Scientist: The target is the THUMP domain of MJ0421, an uncharacterized protein from Methanocaldococcus jannaschii: EDIEDKILQIPEVERVLKVYFETETDFDKIVNLAEKIKDYIKEDETFAVETKKRGKHDFSSTDINIVLGAKIKDLTNASVDLNNPDKVVHVEVFKNKTYVSITP

The starting binder is a nanobody: QVQLQESGGGLVQPGGSLRLSCAASGFTFSDSAMYWVRQAPEKGLEWVSTILKKKNYKYYKDSVKGRFTVSRDNAKNTLYLQMNSLKPEDAAQYYCAKASENSNSPYFDDGDNVYRGQGTQVTVSS

This is the structural model for those sequences.
Amino acid sequence: EDIEDKILQIPEVERVLKVYFETETDFDKIVNLAEKIKDYIKEDETFAVETKKRGKHDFSSTDINIVLGAKIKDLTNASVDLNNPDKVVHVEVFKNKTYVSITP
Amino acid sequence: QVQLQESGGGLVQPGGSLRLSCAASGFTFSDSAMYWVRQAPEKGLEWVSTILKKKNYKYYKDSVKGRFTVSRDNAKNTLYLQMNSLKPEDAAQYYCAKASENSNSPYFDDGDNVYRGQGTQVTVSS
């Protein structure tokens, strides 16, 4: 409800992201999503993980970026590029639910 | 002023063991996730292990699972890596690390996004 209102208020219009995966907010479950995310990132592509976290948790968004990113790299052999990646893995942690989308 | 100092590296034969230590200061150690990363010659930095602030949440690169154990002693502000069954491919400079609050780097490949010490050398030779 509020995400469409935020899009209308933003100077630059961002594309609506397709959610590929949803899980309970648990560090193990989040980083194990690498087993599913690997199917969307090819060996000759570059990627980055970008996490937004809302709520209080025993881990940071940076912890997710590091461990999930490392697991994706191990599974795909793709390279990390923080400046101009071919793919971005968006992780949205909202209290007890976590959503993952991949663009483009 | 985050300060991290690694120690405990050395030369071992394949199958041997080493215990690395990392003395930490300049931040609230018990509130921080801590990392071990390593760098072999002509390679980039490689993630090895993570321990979250809750001591029983430990994560490892697949190739070291079952051989390496990360641990922390919050009373001593010290991070440890017990390395057993060492292999030649484990030879590297080992660093303990702490990510900055605003880091987006997944692999510690940009020194501006992480704090790390000077490292300690692990050499495995037959």

Where do they meet?

Colleague: Mainly along the target helix from Ser61 to Leu75. The binder's Tyr35, in CDR1, hydrogen bonds to target Asp63. In CDR2, Thr50, Leu52 and Tyr59 cover a patch around target Phe27 and Val67, while Lys54 forms a salt bridge with Asp58 in a target loop. Framework Lys61 pairs with target Asp74, and CDR3 reaches target Ile66, Gly69, Lys73 and Val80. Numbering is sequential along each chain, with no antibody scheme. All structures and outcomes here come from computation, not measurement.

Scientist: What does F108I do in CDR3?

Colleague: It underperforms the starting design in silico. Both side chains rest against target Ile66, but in the mutant the binder's Pro106 leaves target Val80 and its Tyr107 leaves target Lys73. The aromatic ring may help position this version of the loop. The starting design remains the template, meaning the best design so far.

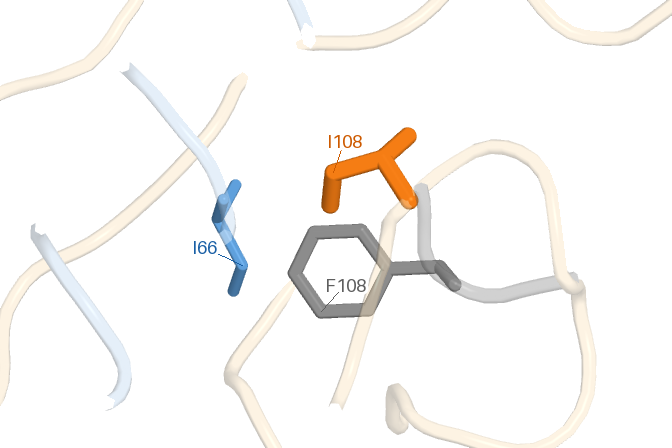
F108I beside target Ile66, with the old side chain in gray, the new one in orange and the target in blue. These views use one predicted model apiece and draw its polar contacts as dashes; the description keeps to bonds found in a majority of the models.

Scientist: And D109Y, next door?

Colleague: It is probably less likely to bind, by the model, so Asp109 stays. Neither residue holds a steady contact with the target. Other parts of CDR3 gain hydrogen bonds to target Thr62 and Asn65, so the contacts don't explain the result.

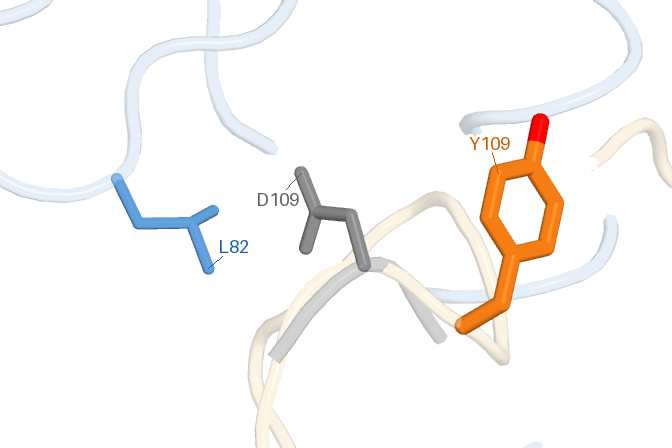
D109Y with target Leu82.

Scientist: What about removing a CDR3 hydroxyl with S103A?

Colleague: The prediction is about the same, and the template stands. Serine only grazes target Thr62, whereas alanine hydrogen bonds to it through its backbone. The loop also gives up contacts with target Val80 and Lys73, so gains and losses may cancel.

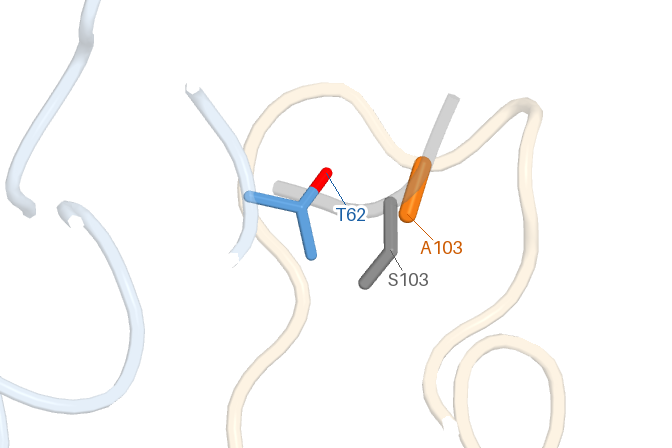
S103A with target Thr62.

Scientist: How does S100Y fare in the same loop?

Colleague: It ties with the template in silico and isn't kept. Despite its size, tyrosine brushes target Thr62 as lightly as serine does. The ring apparently finds no surface to bury.

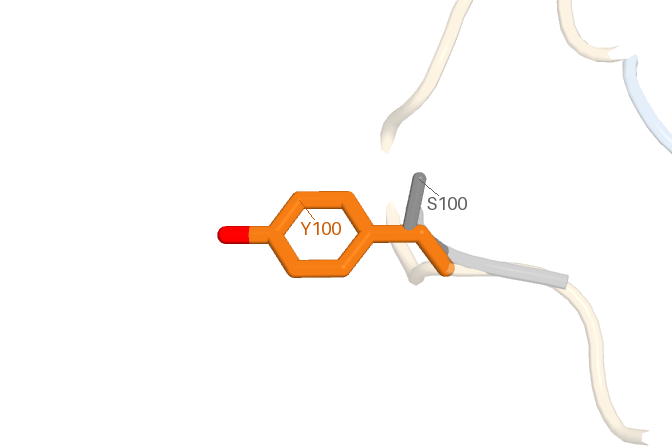
S100Y, with no target residue near enough to be drawn.

Scientist: Does lengthening an amide with N104Q matter?

Colleague: There is no real predicted change, so Asn104 remains. Asparagine skims target Asn65 and Leu82, and glutamine skims only Leu82. The extra reach gives this CDR3 side chain no firm partner.

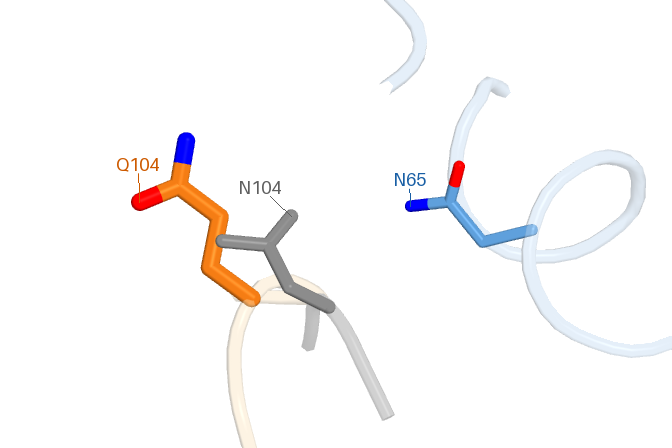
N104Q with target Asn65.

Scientist: What happens with P106V?

Colleague: This mutant is about as likely to bind as the template, by the model, and is set aside. Proline lies against target Gly69 and Val80, while valine lies against target Thr62 and Ile66. CDR3 seems to exchange one patch for another of similar value.

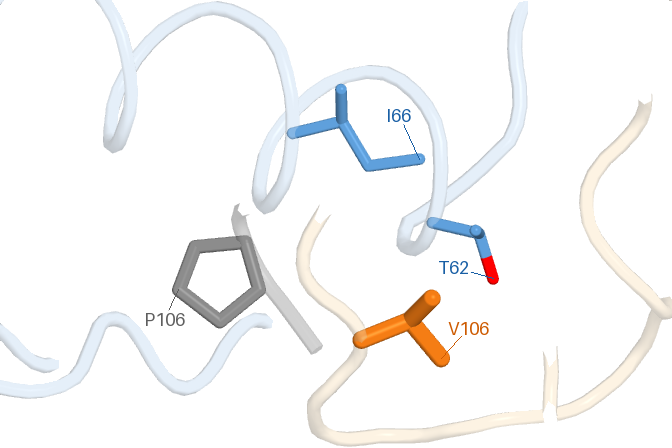
P106V with target Thr62 and Ile66, the old binder laid onto the new pose.

Scientist: And A99V, at the base of CDR3?

Colleague: That is a predicted gain. Alanine scarcely reaches target Thr62 and Ile66, while valine packs against both. Its two extra methyl groups plausibly fill a gap beside the helix, outweighing the loop's lost contacts with target Val80 and Lys73. This mutant becomes the template.

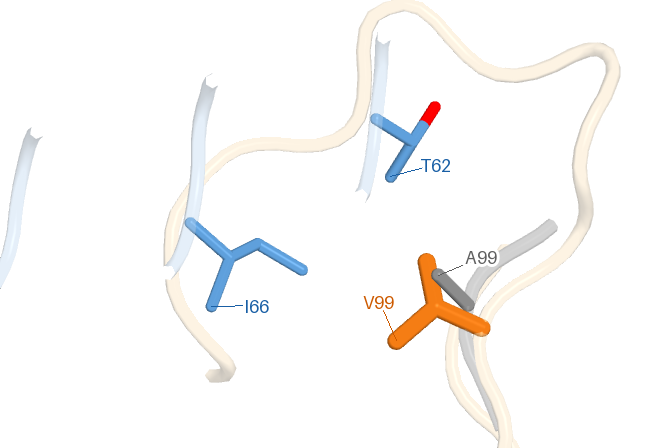
A99V with target Thr62 and Ile66.

Scientist: What does K54H do in CDR2?

Colleague: It underperforms the new template in silico. Histidine still touches target Asp58, but lysine's salt bridge is gone, as expected for a shorter, mostly uncharged side chain. Binder Tyr59 also loses its hydrogen bond to target Asp28 and its contact with Val67. The missing charge pair is a likely cause, and Lys54 stays.

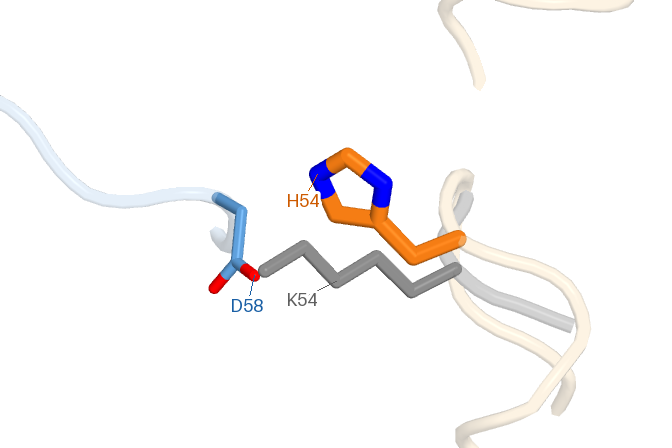
K54H with target Asp58.

Scientist: How does P106V fare with Val99 present?

Colleague: It gives a slight predicted gain. In this template proline sits against target Leu82, and valine moves that contact to Thr62, which binder Val99 also touches. Releasing proline's backbone constraint may let the loop settle beside the helix. The template now carries A99V/P106V.

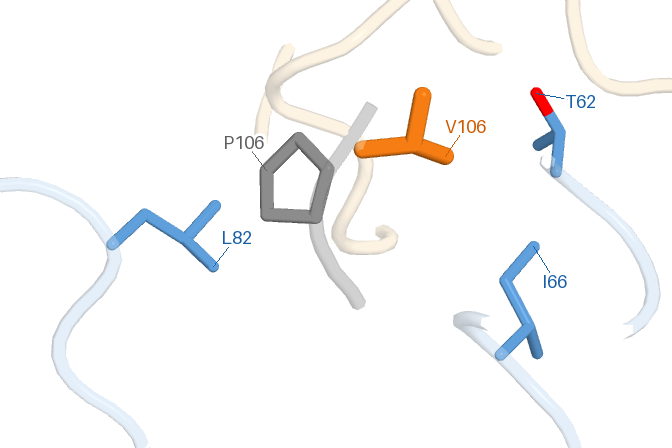
P106V with target Thr62, Ile66 and Leu82.

Scientist: And D109Y on this template?

Colleague: It comes out level in silico and isn't adopted. Again neither aspartate nor tyrosine has a lasting partner on the target. Elsewhere CDR3 picks up contacts with target Thr62 and Leu82 and drops its contact with Ser60, with no evident net benefit.

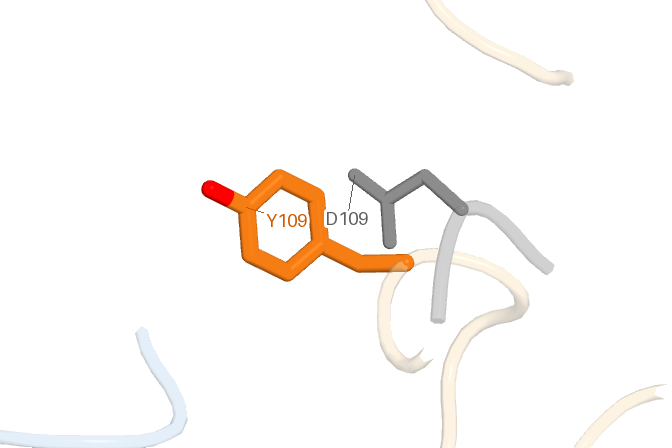
D109Y, with no target residue close enough to appear.

Scientist: What about S105Q, in the middle of CDR3?

Colleague: Predicted binding hardly moves, so Ser105 stays. Serine grazes target Leu82, and glutamine adds only a light touch on Ile66. The loop gains hydrogen bonds to target Ser61 and Asn65, perhaps offset by framework Asp62 parting from target Asp74.

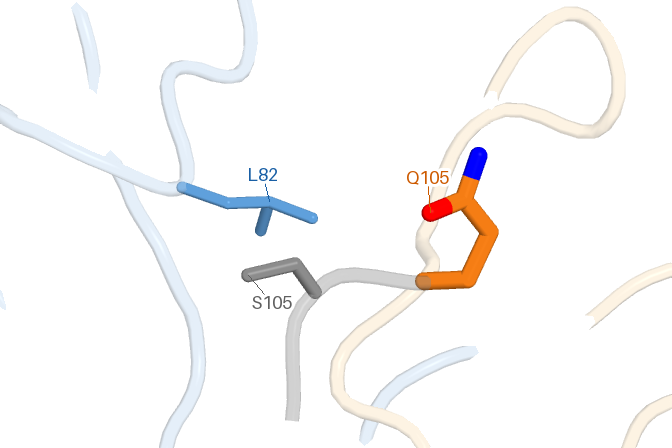
S105Q with target Leu82, the old binder laid onto the new pose.

Scientist: How does Y107V compare?

Colleague: It roughly matches the template in silico and isn't carried forward. Tyrosine here leans on target Val80 and Leu82, while valine keeps only Val80. Binder Asp109 takes up contact with target Leu82, which may compensate for the missing ring in CDR3.

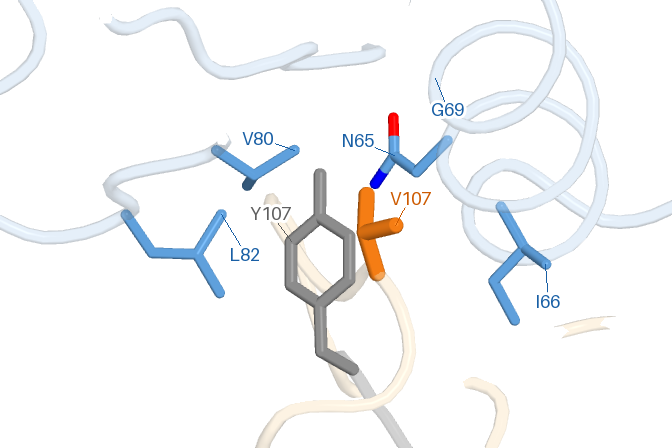
Y107V with target Asn65, Ile66, Gly69, Val80 and Leu82.

Scientist: What does A33R do in CDR1?

Colleague: It brings a large predicted loss. Alanine barely reaches target Asp63, whereas arginine forms a salt bridge with it and presses against Thr62. But the pose shifts, breaking binder Tyr35's hydrogen bond to target Asp63 and binder Lys54's salt bridge to target Asp58. Arginine seems too bulky to make its charge pair without displacing established ones. Ala33 stays.

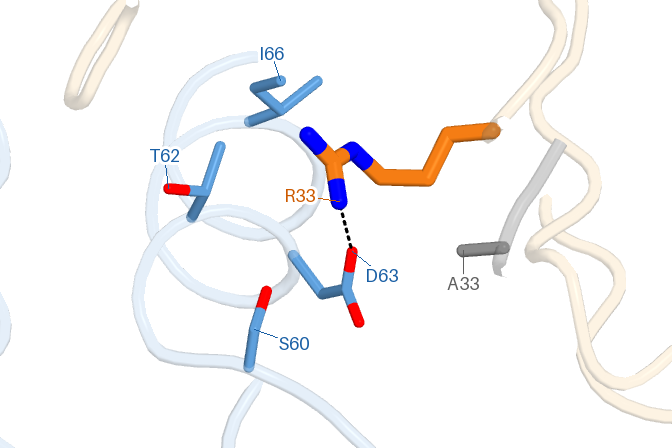
A33R with target Ser60, Thr62, Asp63 and Ile66.

Scientist: And T50W in CDR2?

Colleague: That mutant is far less likely to bind, by the model. Threonine fits against target Val67, and tryptophan extends to Phe27 and Asp63 as well. The binder shifts, however: its Tyr35 loses the hydrogen bond to target Asp63, its Leu52 leaves target Phe27, and its Lys53 leaves target Asp58. The large ring probably acts as a wedge in an already filled space, so Thr50 remains.

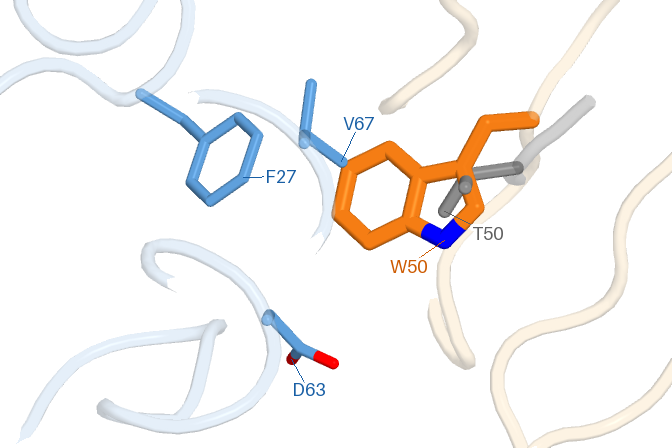
T50W with target Phe27, Asp63 and Val67.

Scientist: What comes of adding a charge to CDR3 with S105E?

Colleague: It is a draw in silico, leaving the template as it is. A faint contact with target Leu82 gives way to faint ones with Thr62 and Ile66. Neighboring binder residues gain hydrogen bonds, but the glutamate itself finds no positive partner.

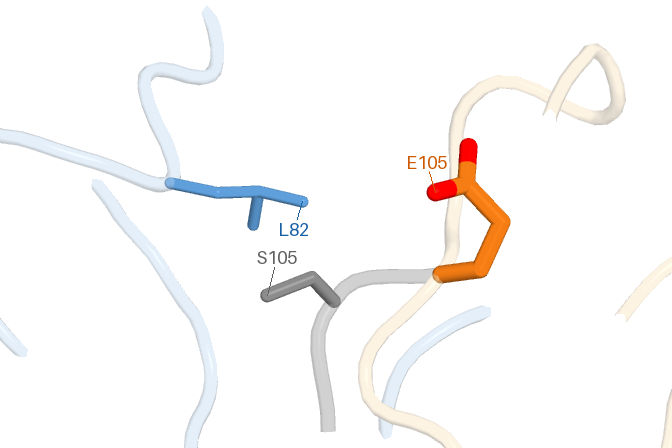
S105E with target Leu82.

Scientist: And the replacement V106D?

Colleague: There is neither a clear predicted gain nor a loss, and Val106 stays. Aspartate contacts target Leu82 where valine contacts Thr62, and binder Tyr107 gains a hydrogen bond to the backbone of target Asn65. The loop seems able to adjust, which argues against a strict need for a hydrophobic residue here.

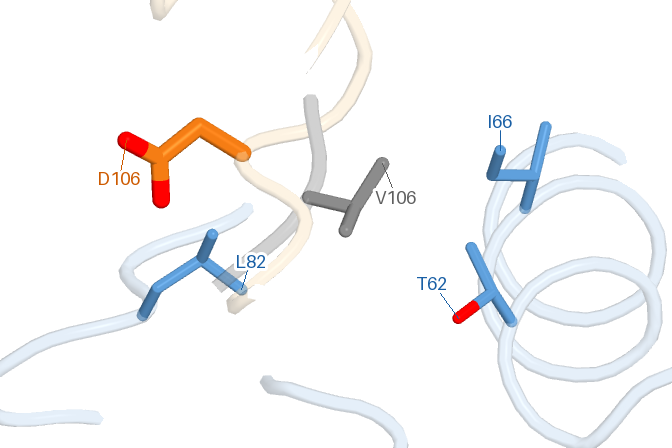
V106D with target Thr62, Ile66 and Leu82.

Scientist: What does F108I do alongside A99V/P106V?

Colleague: It outperforms the template in silico and is kept. Isoleucine only brushes target Ile66, where phenylalanine packs against it, but binder Tyr107 gains contacts with target Gly69 and Ala70. The same replacement is a predicted loss in the starting design. Perhaps the altered loop no longer needs the ring against the helix, and a smaller side chain lets Tyr107 come closer. No mutant separates the roles of Val99 and Val106 in that reversal.

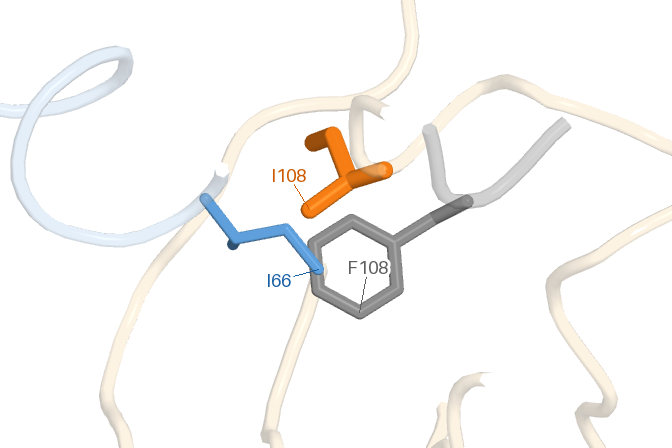
F108I with target Ile66.

Scientist: Which design is best overall?

Colleague: A99V/P106V/F108I, which far outperforms the starting design in silico and has a confidently predicted interface: QVQLQESGGGLVQPGGSLRLSCAASGFTFSDSAMYWVRQAPEKGLEWVSTILKKKNYKYYKDSVKGRFTVSRDNAKNTLYLQMNSLKPEDAAQYYCAKVSENSNSVYIDDGDNVYRGQGTQVTVSS

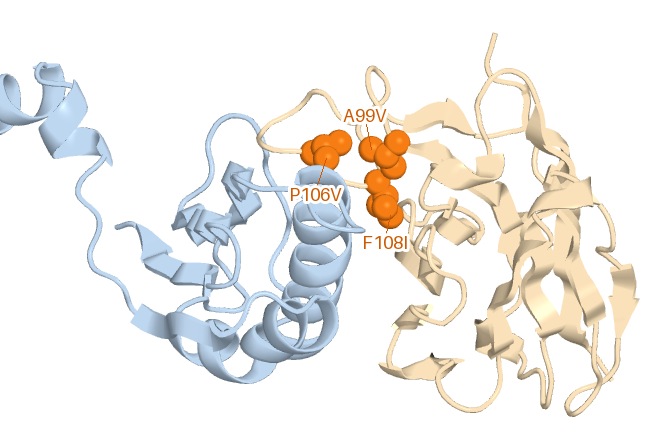
The whole final complex, with the target in pale blue, the binder in pale orange and the side chains of A99V/P106V/F108I as orange spheres.

Scientist: So what does this target want from a binder?

Colleague: The predictions favor compact, nonpolar packing against target Thr62 and Ile66, most clearly from valine at binder position 99. With that present, valine at 106 helps slightly, though aspartate does about as well. With both valines present, isoleucine is favored over phenylalanine at 108, and binder Tyr107 spreads from the helix to target Val80 and Leu82. These CDR3 positions are best judged together.

The predictions also favor keeping a positive side chain at binder position 54 for target Asp58. The best design retains Tyr35 as a hydrogen-bond donor to target Asp63, Lys61 opposite target Asp74, and Leu52 and Tyr59 over target Phe27, although no replacement tests those binder residues directly.

They favor small residues at binder positions 33 and 50. Avoid bulk there, since arginine and tryptophan, respectively, add local contacts but disturb the whole pose. Larger side chains at the loosely engaged positions 100, 104, 105 and 109 bring no predicted gain. Added size appears to pay where it closes a small gap and leaves the established hydrogen bonds and salt bridges in place.